# Antibody variants against a histidine kinase

Target, a histidine kinase from Pseudomonadota: MTIARPVATAVAALLMIAPAFAKNFAVPTKNPAVTITVPNDWKTQAIGYGYSARPQDESVFFSVEFADARNIDKMMATNDAWMKENKIKKVEPIKADAPLNGIPATVFQYRTTDENGPTKVDFILLPAGENRVIMLTVWGSDEEREAHGNELDAIFGSIKSIN

Starting antibody Fv, numbered sequentially along each chain: VH: EVQLVQSGAEVKKPGESLKISCKGSGYKFTSSRIGWVRQMPGKGLEWMGIIHFYDSDIRYSPSFQGQVTISADKSITTAYLQWSSLKASDTAMYYCARIYQKRPSIKADLWGQGTLVTVSS VL: DIVMTQTPLSSPVTLGQPASISCRSSQSLLGYRAGNYLSWLQQRPGQPPRLLIYEARYRASGVPDRFSGSGAGTDFTLKISRVEAEDVGVYYCMQTRQLPYTFGGGTKVEIK

The predicted pose of the binder on its target:
């Protein structure tokens, strides 16, 4: 009931007006290394080592995966199979070190082609403690990422190390 | 409007050649694949093959390899299915479908209306 | 080639009652870093196929919520919660895990 026109009741009304909902993930689910938030309307899927997320138009792909010493080589080996499955032409990547939301990161960037034409794939490695790694994957052209730029920025800005 | 429009029905005799078409409109034609599907009278769907416009990659189902030719003309956003010598057993409905592949979705999300090919003496 | 096996071949259903269609593949349809590459198609009498479900569980645009897909790996199900007269037709599963793509044999849904 909205008799409340005063500014003080606007604070209570703000508690009743929820912001757009988003999905929160702890990765891995048990003994997490990071948390990540994606928009609620993105398609999310549990995958072998973590989660994937895509906007409704499916123009950009994002995933977050976890590996420890037992499965890091196995997880990394899937990158070639994944690129081949998606018709992403194999090229030599550019390696760079850069922080991601304050976390030291190593980026392997492939500027290449897929079935839709020019595209870009980034594999981003974050330290996750002793012999553990988080790998982020981003796939989409510069144009496609720009179209979802605010959402991608929010996803990357949401990444928090649990320490 | 996003659509695939196929060429009209054909009545042919055995031994004749035929080329049927599938024209795409309302989307970026070169960023997808076109698949061809046969449906014999009263039967199910059979995958014939696929062409990707980006790199002109053409892949046939083994049972259709050497039996048909798949091709495309990017300048008019059209894919083709072609026979050099028709047989009575080629009598069927032929569909084209867009195979959309985007991160990592692969789906036949758009279908042509079909081209009925009748081959009889 | 991945073999797709559908059951039943025919599903006569009383109007308003549920229908359930099974599809099995000869090998896993799970992709790398992805879900399952399985689609369900509907073909109404005299019409081209229409996409209903993709990635085993997502409804295509315009598909009513009485249609649902489930399953993973090699075993998949399409359910129609309340069959309507417009649902008469043949339903196919289709794998897009690898070329050549393949279809199940089809399931005819009809009102009895």
């Amino acid at each position: 009931m909205t008799i409340a026109r005063p500014v003080a009741t606007a604070v209570a009304a703000l508690l009743m007006i929820a912001p757009a909902f988003a999905k929160n993930f702890a990765v891995p689910t048990k003994n997490p290394a990071v948390t990540i938030t994606v928009p609620n309307d993105w398609k999310t899927q549990a995958i072998g080592y973590g989660y994937s997320a895509r906007p409704q138009d499916e123009s950009v792909f994002f995933s977050v995966e976890f590996a420890d010493a037992r499965n890091i080589d196995k997880m990394m080996a899937t990158n070639d199979a994944w690129m081949k499955e998606n018709k992403i032409k194999k090229v030599e990547p550019i390696k760079a070190d850069a922080p991601l939301n304050g976390i030291p990161a190593t980026v392997f960037q492939y500027r290449t082609t897929d079935e839709n034409g020019p595209t870009k794939v980034d594999f981003i490695l974050l330290p996750a403690g002793e012999n553990r790694v988080i790998m982020l994957t981003v796939w989409g052209s510069d144009e496609e990422r720009e179209a979802h730029g605010n959402e991608l920025d929010a996803i990357f800005g949401s990444i928090k190390s649990i320490n | 409007e996003v659509q695939l429009v196929q060429s009209g029905a054909e009545v042919k005799k055995p031994g004749e050649s035929l080329k049927i078409s599938c024209k795409g409109s309302g989307y970026k034609f070169t960023s997808s694949r076109i698949g061809w599907v046969r449906q014999m009278p009263g039967k199910g769907l059979e995958w014939m093959g696929i062409i990707h416009f980006y790199d002109s990659d053409i892949r046939y189902s083994p049972s259709f390899q050497g039996q048909v030719t798949i091709s495309a003309d990017k300048s008019i956003t059209t894919a083709y299915l072609q026979w050099s010598s028709l047989k009575a057993s080629d009598t069927a409905m032929y569909y084209c479908a867009r195979i959309y592949q985007k991160r990592p979705s692969i789906k036949a999300d758009l279908w042509g209306q079909g081209t009925l090919v009748t081959v009889s003496s | 080639d991945i073999v797709m096996t559908q059951t039943p071949l025919s599903s006569p259903v009383t109007l308003g009652q549920p229908a359930s269609i099974s599809c099995r593949s000869s090998q896993s349809l799970l992709g790398y870093r992805a879900g399952n590459y399985l689609s369900w198609l509907q073909q109404r009498p005299g019409q081209p196929p229409r996409l209903l479900i993709y990635e085993a569980r997502y409804r295509a645009s315009g598909v009513p919520d009485r249609f649902s897909g489930s399953g993973a790996g090699t075993d998949f199900t399409l359910k129609i919660s309340r069959v309507e007269a417009e649902d008469v037709g043949v339903y196919y599963c289709m794998q897009t895990r690898q070329l050549p793509y393949t279809f199940g044999g089809g399931t005819k849904v009809e009102i009895k």

All structures here were computed, so every effect on binding is a prediction rather than a measurement.

## H:His52Phe

The first change replaced H:His52 in CDR-H2, which rested against target Glu115 (H: and L: mark the antibody's heavy and light chains; target residues have no prefix). Phenylalanine was predicted to be beneficial, and the variant became the parent sequence.

The new ring lay against Lys87, whose long hydrocarbon stem may suit a nonpolar neighbor. H:Asp55 also gained a salt bridge to Lys87, while H:Tyr54 and H:Gln101 formed hydrogen bonds to Thr113 and Asn86, respectively. L:Tyr37 lost its hold on Glu85.

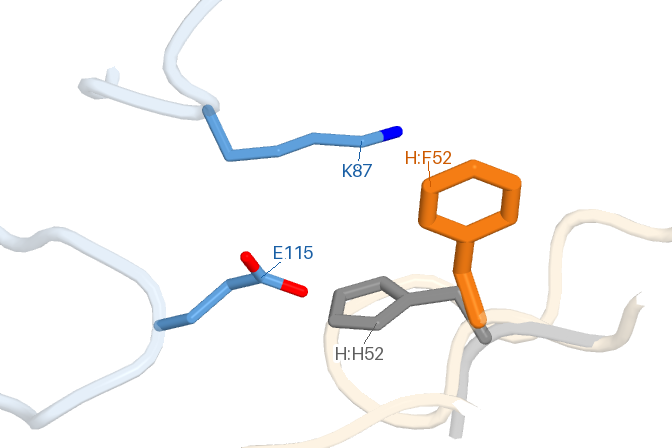
H:His52Phe near Lys87 and Glu115, with the old side chain gray, the new one orange and target residues blue. Each close-up shows one of several predicted models, with close polar atoms joined by dashes; the text counts only contacts that most of the models share.

## L:Tyr32Trp

In CDR-L1, L:Tyr32 leaned on the helical residues Trp82 and Glu85. Enlarging it to tryptophan was predicted to be neutral, so tyrosine stayed. The bigger ring also reached Ala81, but H:Arg103 lost contacts with Arg54 and Phe61, possibly offsetting the gain.

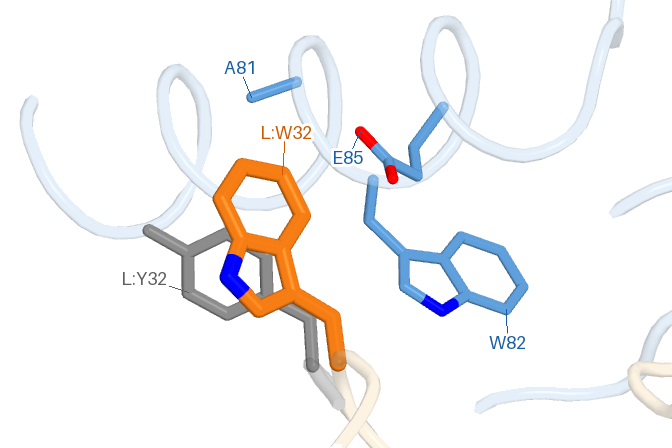
L:Tyr32Trp beside Ala81, Trp82 and Glu85.

## H:Asp55Gln

H:Asp55 in CDR-H2 formed a salt bridge with Lys87. Swapping it for uncharged glutamine was predicted to be deleterious. Glutamine instead touched Glu115 and hydrogen-bonded to the Asp114 backbone. H:Phe52 left Lys87, and the bonds to Thr113 and Asn86 disappeared, so the cost may have come from this wider rearrangement.

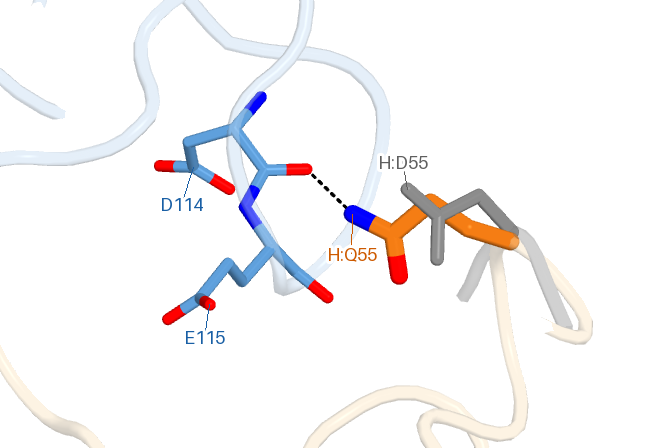
H:Asp55Gln near Asp114 and Glu115, with the old binder overlaid on the new pose.

## H:Arg33His

Histidine replaced H:Arg33, the CDR-H1 residue that paired with the negative charge of Glu115. The change was predicted to be deleterious. Shorter and mostly uncharged, histidine only grazed Glu115 and Asn116. New contacts to Glu115 from H:Phe52 and H:Gln101 apparently could not make up for the missing salt bridge and other lost polar contacts.

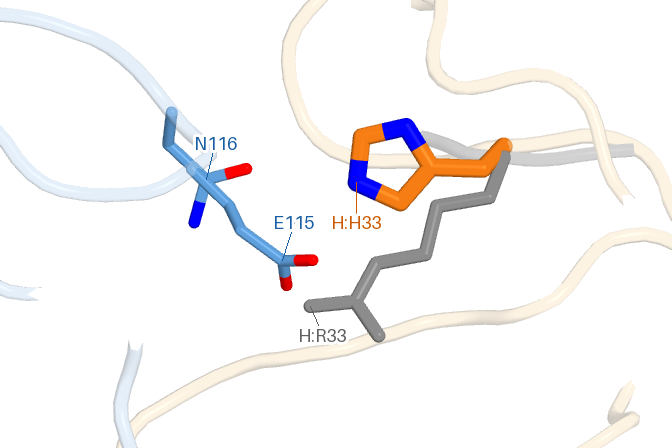
H:Arg33His near Glu115 and Asn116, with the old binder overlaid on the new pose.

## H:Ser32Asn and H:Asp57Ser

H:Ser32 in CDR-H1 only brushed Glu115, as H:Asp57 in CDR-H2 did Lys87. Changing them to asparagine and serine was predicted to be neutral, and neither was kept.

H:Asn32 remained marginal, and H:Ser57 had no consistent partner. The salt bridge from H:Asp55 to Lys87 also vanished, suggesting that it was not essential by itself.

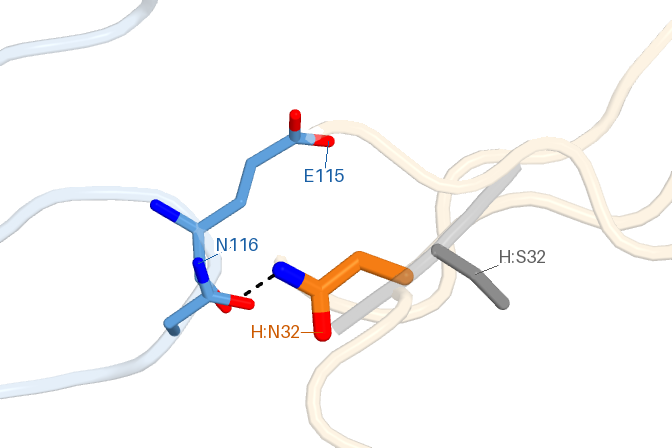
H:Ser32Asn beside Glu115 and Asn116.

## H:Tyr54His and L:Arg33Leu

H:Tyr54 in CDR-H2 hydrogen-bonded to Thr113 and touched Asp114 and Glu115. L:Arg33 in CDR-L1 lay against Phe61, Ser63 and Trp82, with a salt bridge to Glu65 and a hydrogen bond to Asn79. Substituting histidine and leucine, respectively, was predicted to be strongly deleterious.

The modeled complex was too uncertain to interpret. Leucine cannot make arginine's polar contacts, but this variant could not separate the two changes.

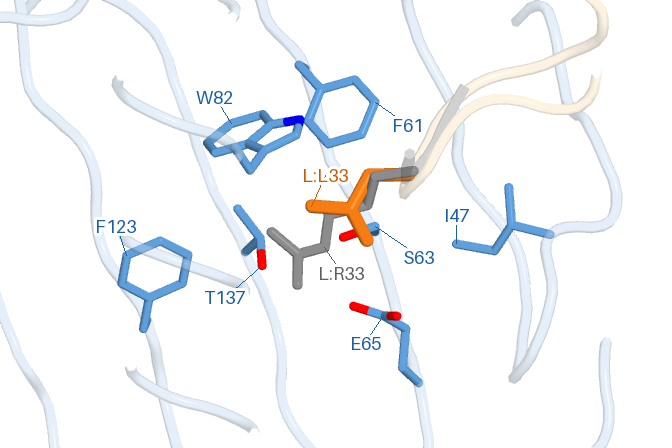
L:Arg33Leu with target residues including Phe61, Glu65 and Trp82.

## L:Arg33Pro

Here proline alone replaced L:Arg33, which linked Glu65 on a target strand to Asn79 on a helix. This was predicted to be strongly deleterious.

Proline still touched Phe61 and Trp82 but made neither polar link. New hydrogen bonds from L:Tyr32 to Glu65 and from the L:Gly35 backbone to Gln45 did not compensate. The site probably favored a long, positive side chain, and proline may also have constrained the loop.

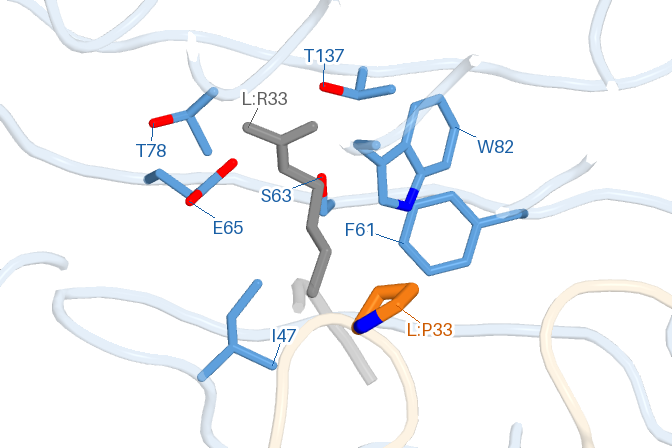
L:Arg33Pro amid Phe61, Ser63, Glu65 and Trp82.

## L:Arg33Met and L:Tyr58Trp

Methionine replaced L:Arg33, the partner of Glu65, while tryptophan replaced L:Tyr58, which rested on Lys43 from CDR-L2. Together they were predicted to be strongly deleterious.

L:Trp58 stayed on Lys43. L:Met33 reached Glu65, Trp82 and Thr137, but without a salt bridge or hydrogen bond. Although the changes came together, the likeliest reading was that length could not stand in for arginine's charged tip.

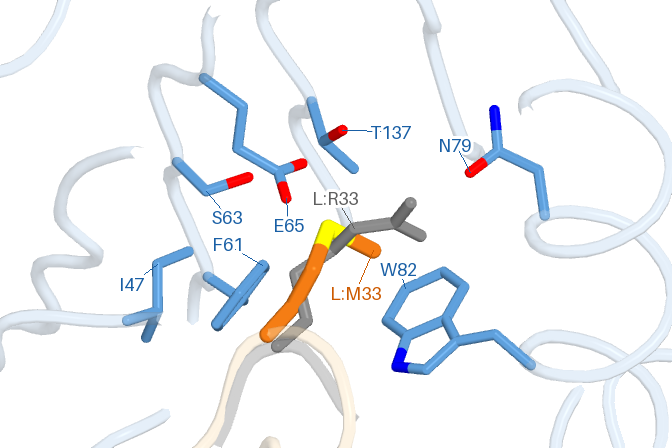
L:Arg33Met near Glu65, Asn79, Trp82 and Thr137.

## L:Arg57Leu

L:Arg57 in CDR-L2 made only glancing contact with Gln45. Leucine was predicted to be neutral, leaving the parent sequence unchanged. It found no lasting contact with the target, and there had probably been little to lose.

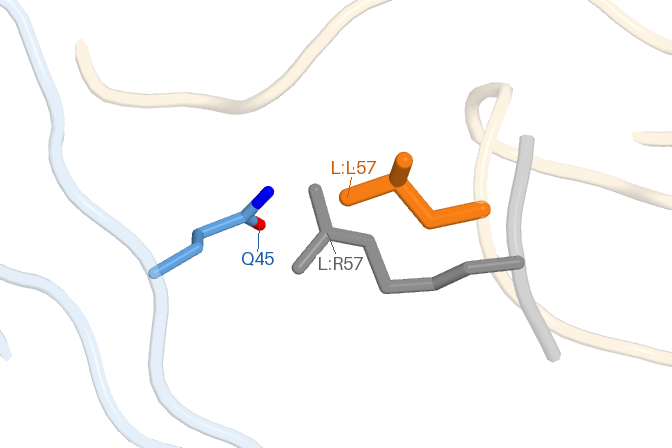
L:Arg57Leu beside Gln45.

## L:Arg33Pro and L:Tyr58Phe

This variant put proline in place of L:Arg33, which bonded to Glu65 and Asn79, and removed the hydroxyl from L:Tyr58 beside Lys43. It was predicted to be strongly deleterious. No reliable binding arrangement emerged, but proline's effect on its own could have accounted for the outcome.

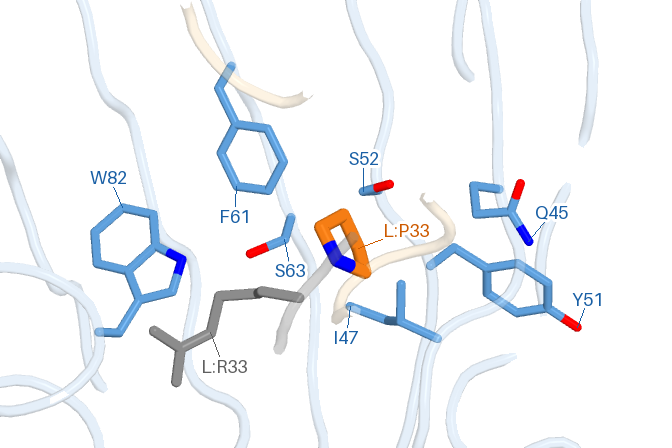
L:Arg33Pro near Ile47, Phe61 and Trp82, with the variant overlaid on the earlier design's pose.

## H:Lys102Gly and L:Arg33Pro

Glycine replaced H:Lys102, which touched Glu58 from CDR-H3, and proline again replaced L:Arg33 opposite Glu65. The combination was predicted to be strongly deleterious.

H:Gly102 hardly reached Glu58, L:Pro33 touched Ile47 and Phe61, and CDR-H2 lost contacts with Lys87 and Thr113. Proline was again the likely cause, leaving glycine's own effect unknown.

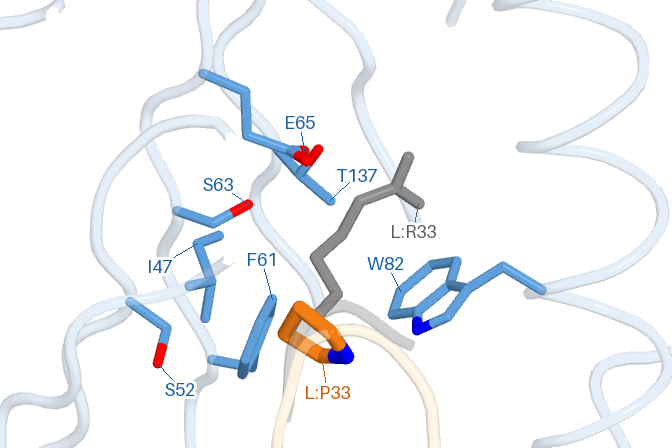
L:Arg33Pro among Ile47, Phe61, Glu65 and Trp82.

## H:Arg103Gly

H:Arg103 in CDR-H3 formed salt bridges with Asp114 and Glu144, hydrogen-bonded to Arg54, Ser59 and Thr119, and lay against Phe61 and Trp139. Removing its side chain was predicted to be beneficial, and glycine entered the parent sequence.

H:Gly103 only skimmed Asn86 and Trp139. H:Gln101 gained a backbone hydrogen bond to Asn116, while H:Pro104 lost contact with Arg54. These contacts did not explain the gain. Perhaps burying the bulky, charged arginine cost more than its bonds repaid, or glycine let the loop relax.

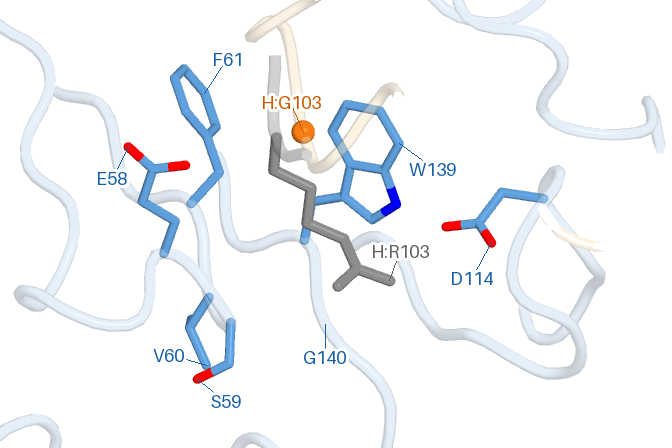
H:Arg103Gly near Ser59, Phe61, Asp114 and Trp139.

## L:Arg57Glu

In the new parent sequence, L:Arg57 hydrogen-bonded to the Thr44 backbone. Reversing its charge with glutamate was predicted to be deleterious.

Glutamate lost that bond and scarcely met Gln45. Since leucine had been tolerated, the negative charge may have mattered more than losing arginine, although the parent sequences differed.

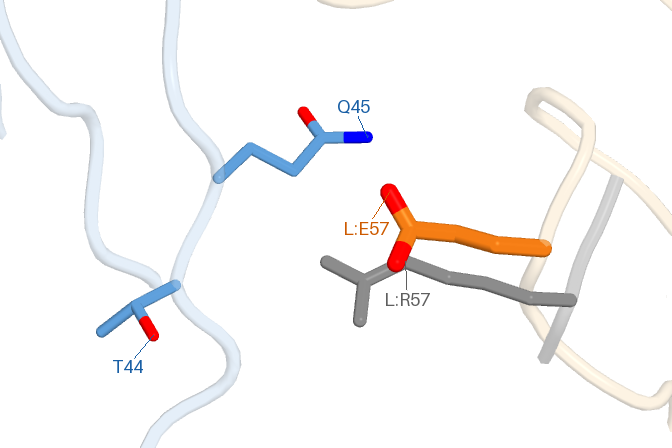
L:Arg57Glu beside Thr44 and Gln45.

## H:Lys102Arg and L:Tyr32Leu

H:Lys102 now touched Glu58 and Ser59 and paired with Glu144, while L:Tyr32 lay against Thr78 and Trp82. Changing them to arginine and leucine was predicted to be deleterious.

H:Arg102 preserved lysine's contacts, L:Leu32 settled against Ala81, Trp82 and Glu85, and H:Gln101 lost its backbone bond to Asn116. Losing that bond or the aromatic ring may have hurt, but neither change was tried alone.

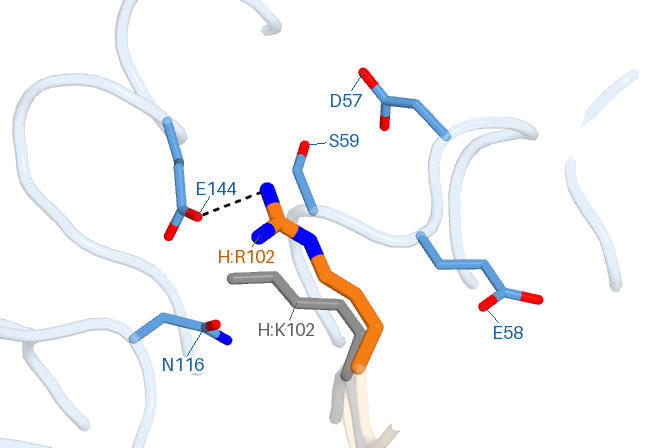
H:Lys102Arg near Glu58, Ser59 and Glu144.

## H:Phe53Leu and L:Tyr58Trp

Leucine replaced H:Phe53, a CDR-H2 residue with no persistent target contact, and tryptophan replaced L:Tyr58 against Lys43. The pair was predicted to be beneficial, and both were kept.

H:Leu53 likewise had no stable partner, and L:Trp58 remained on Lys43. H:Tyr100 gained packing and a hydrogen bond with Asn116, while H:Tyr54 lost its bond to Thr113. A broader ring over the lysine or a shift in the heavy-chain loops could have helped, but the credit could not be divided.

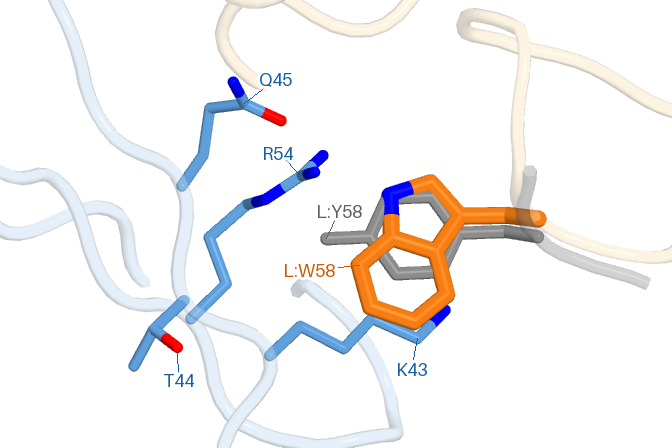
L:Tyr58Trp near Lys43, Thr44, Gln45 and Arg54.

## H:His52Phe, H:Phe53Leu, H:Arg103Gly and L:Tyr58Trp together

The best design carried these four changes. Relative to the start they were predicted to be strongly beneficial, and the interface was modeled with confidence.

Final sequence: VH: EVQLVQSGAEVKKPGESLKISCKGSGYKFTSSRIGWVRQMPGKGLEWMGIIFLYDSDIRYSPSFQGQVTISADKSITTAYLQWSSLKASDTAMYYCARIYQKGPSIKADLWGQGTLVTVSS VL: DIVMTQTPLSSPVTLGQPASISCRSSQSLLGYRAGNYLSWLQQRPGQPPRLLIYEARWRASGVPDRFSGSGAGTDFTLKISRVEAEDVGVYYCMQTRQLPYTFGGGTKVEIK

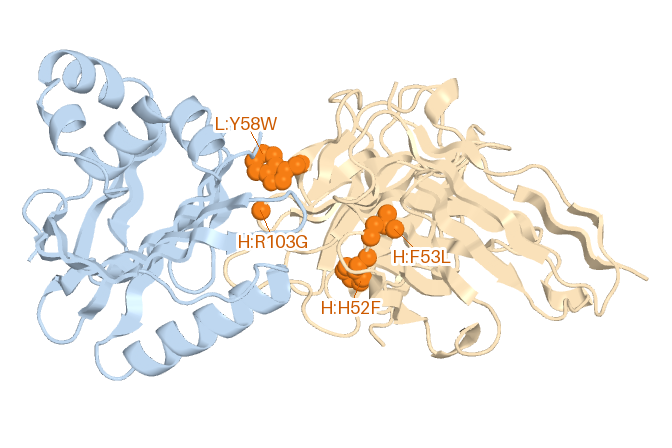
The final complex, with the target pale blue, the binder pale orange and side chains that differ from the start as orange spheres.

## What this target wants from a binder

The predictions most clearly favored L:Arg33, with its stem against Phe61 and Trp82 and its charged tip meeting Glu65 and Asn79. They also favored H:Arg33 opposite Glu115. In the final model, H:Lys102 and L:Arg97 added positive charges at Glu144 and Glu85, while H:Tyr100 and H:Gln101 hydrogen-bonded to Asn116.

Aromatic rings suited the packing sites: H:Phe52 on Lys87, tyrosine or tryptophan at L:32 on Trp82, and L:Trp58 on Lys43, the last favored only in company with H:Leu53. At H:103, glycine was preferred to a well-connected arginine, so more contacts did not always mean better predicted binding.

The predictions argued against glutamine at H:55, histidine at H:33, glutamate at L:57 and, above all, a nonpolar residue in place of L:Arg33.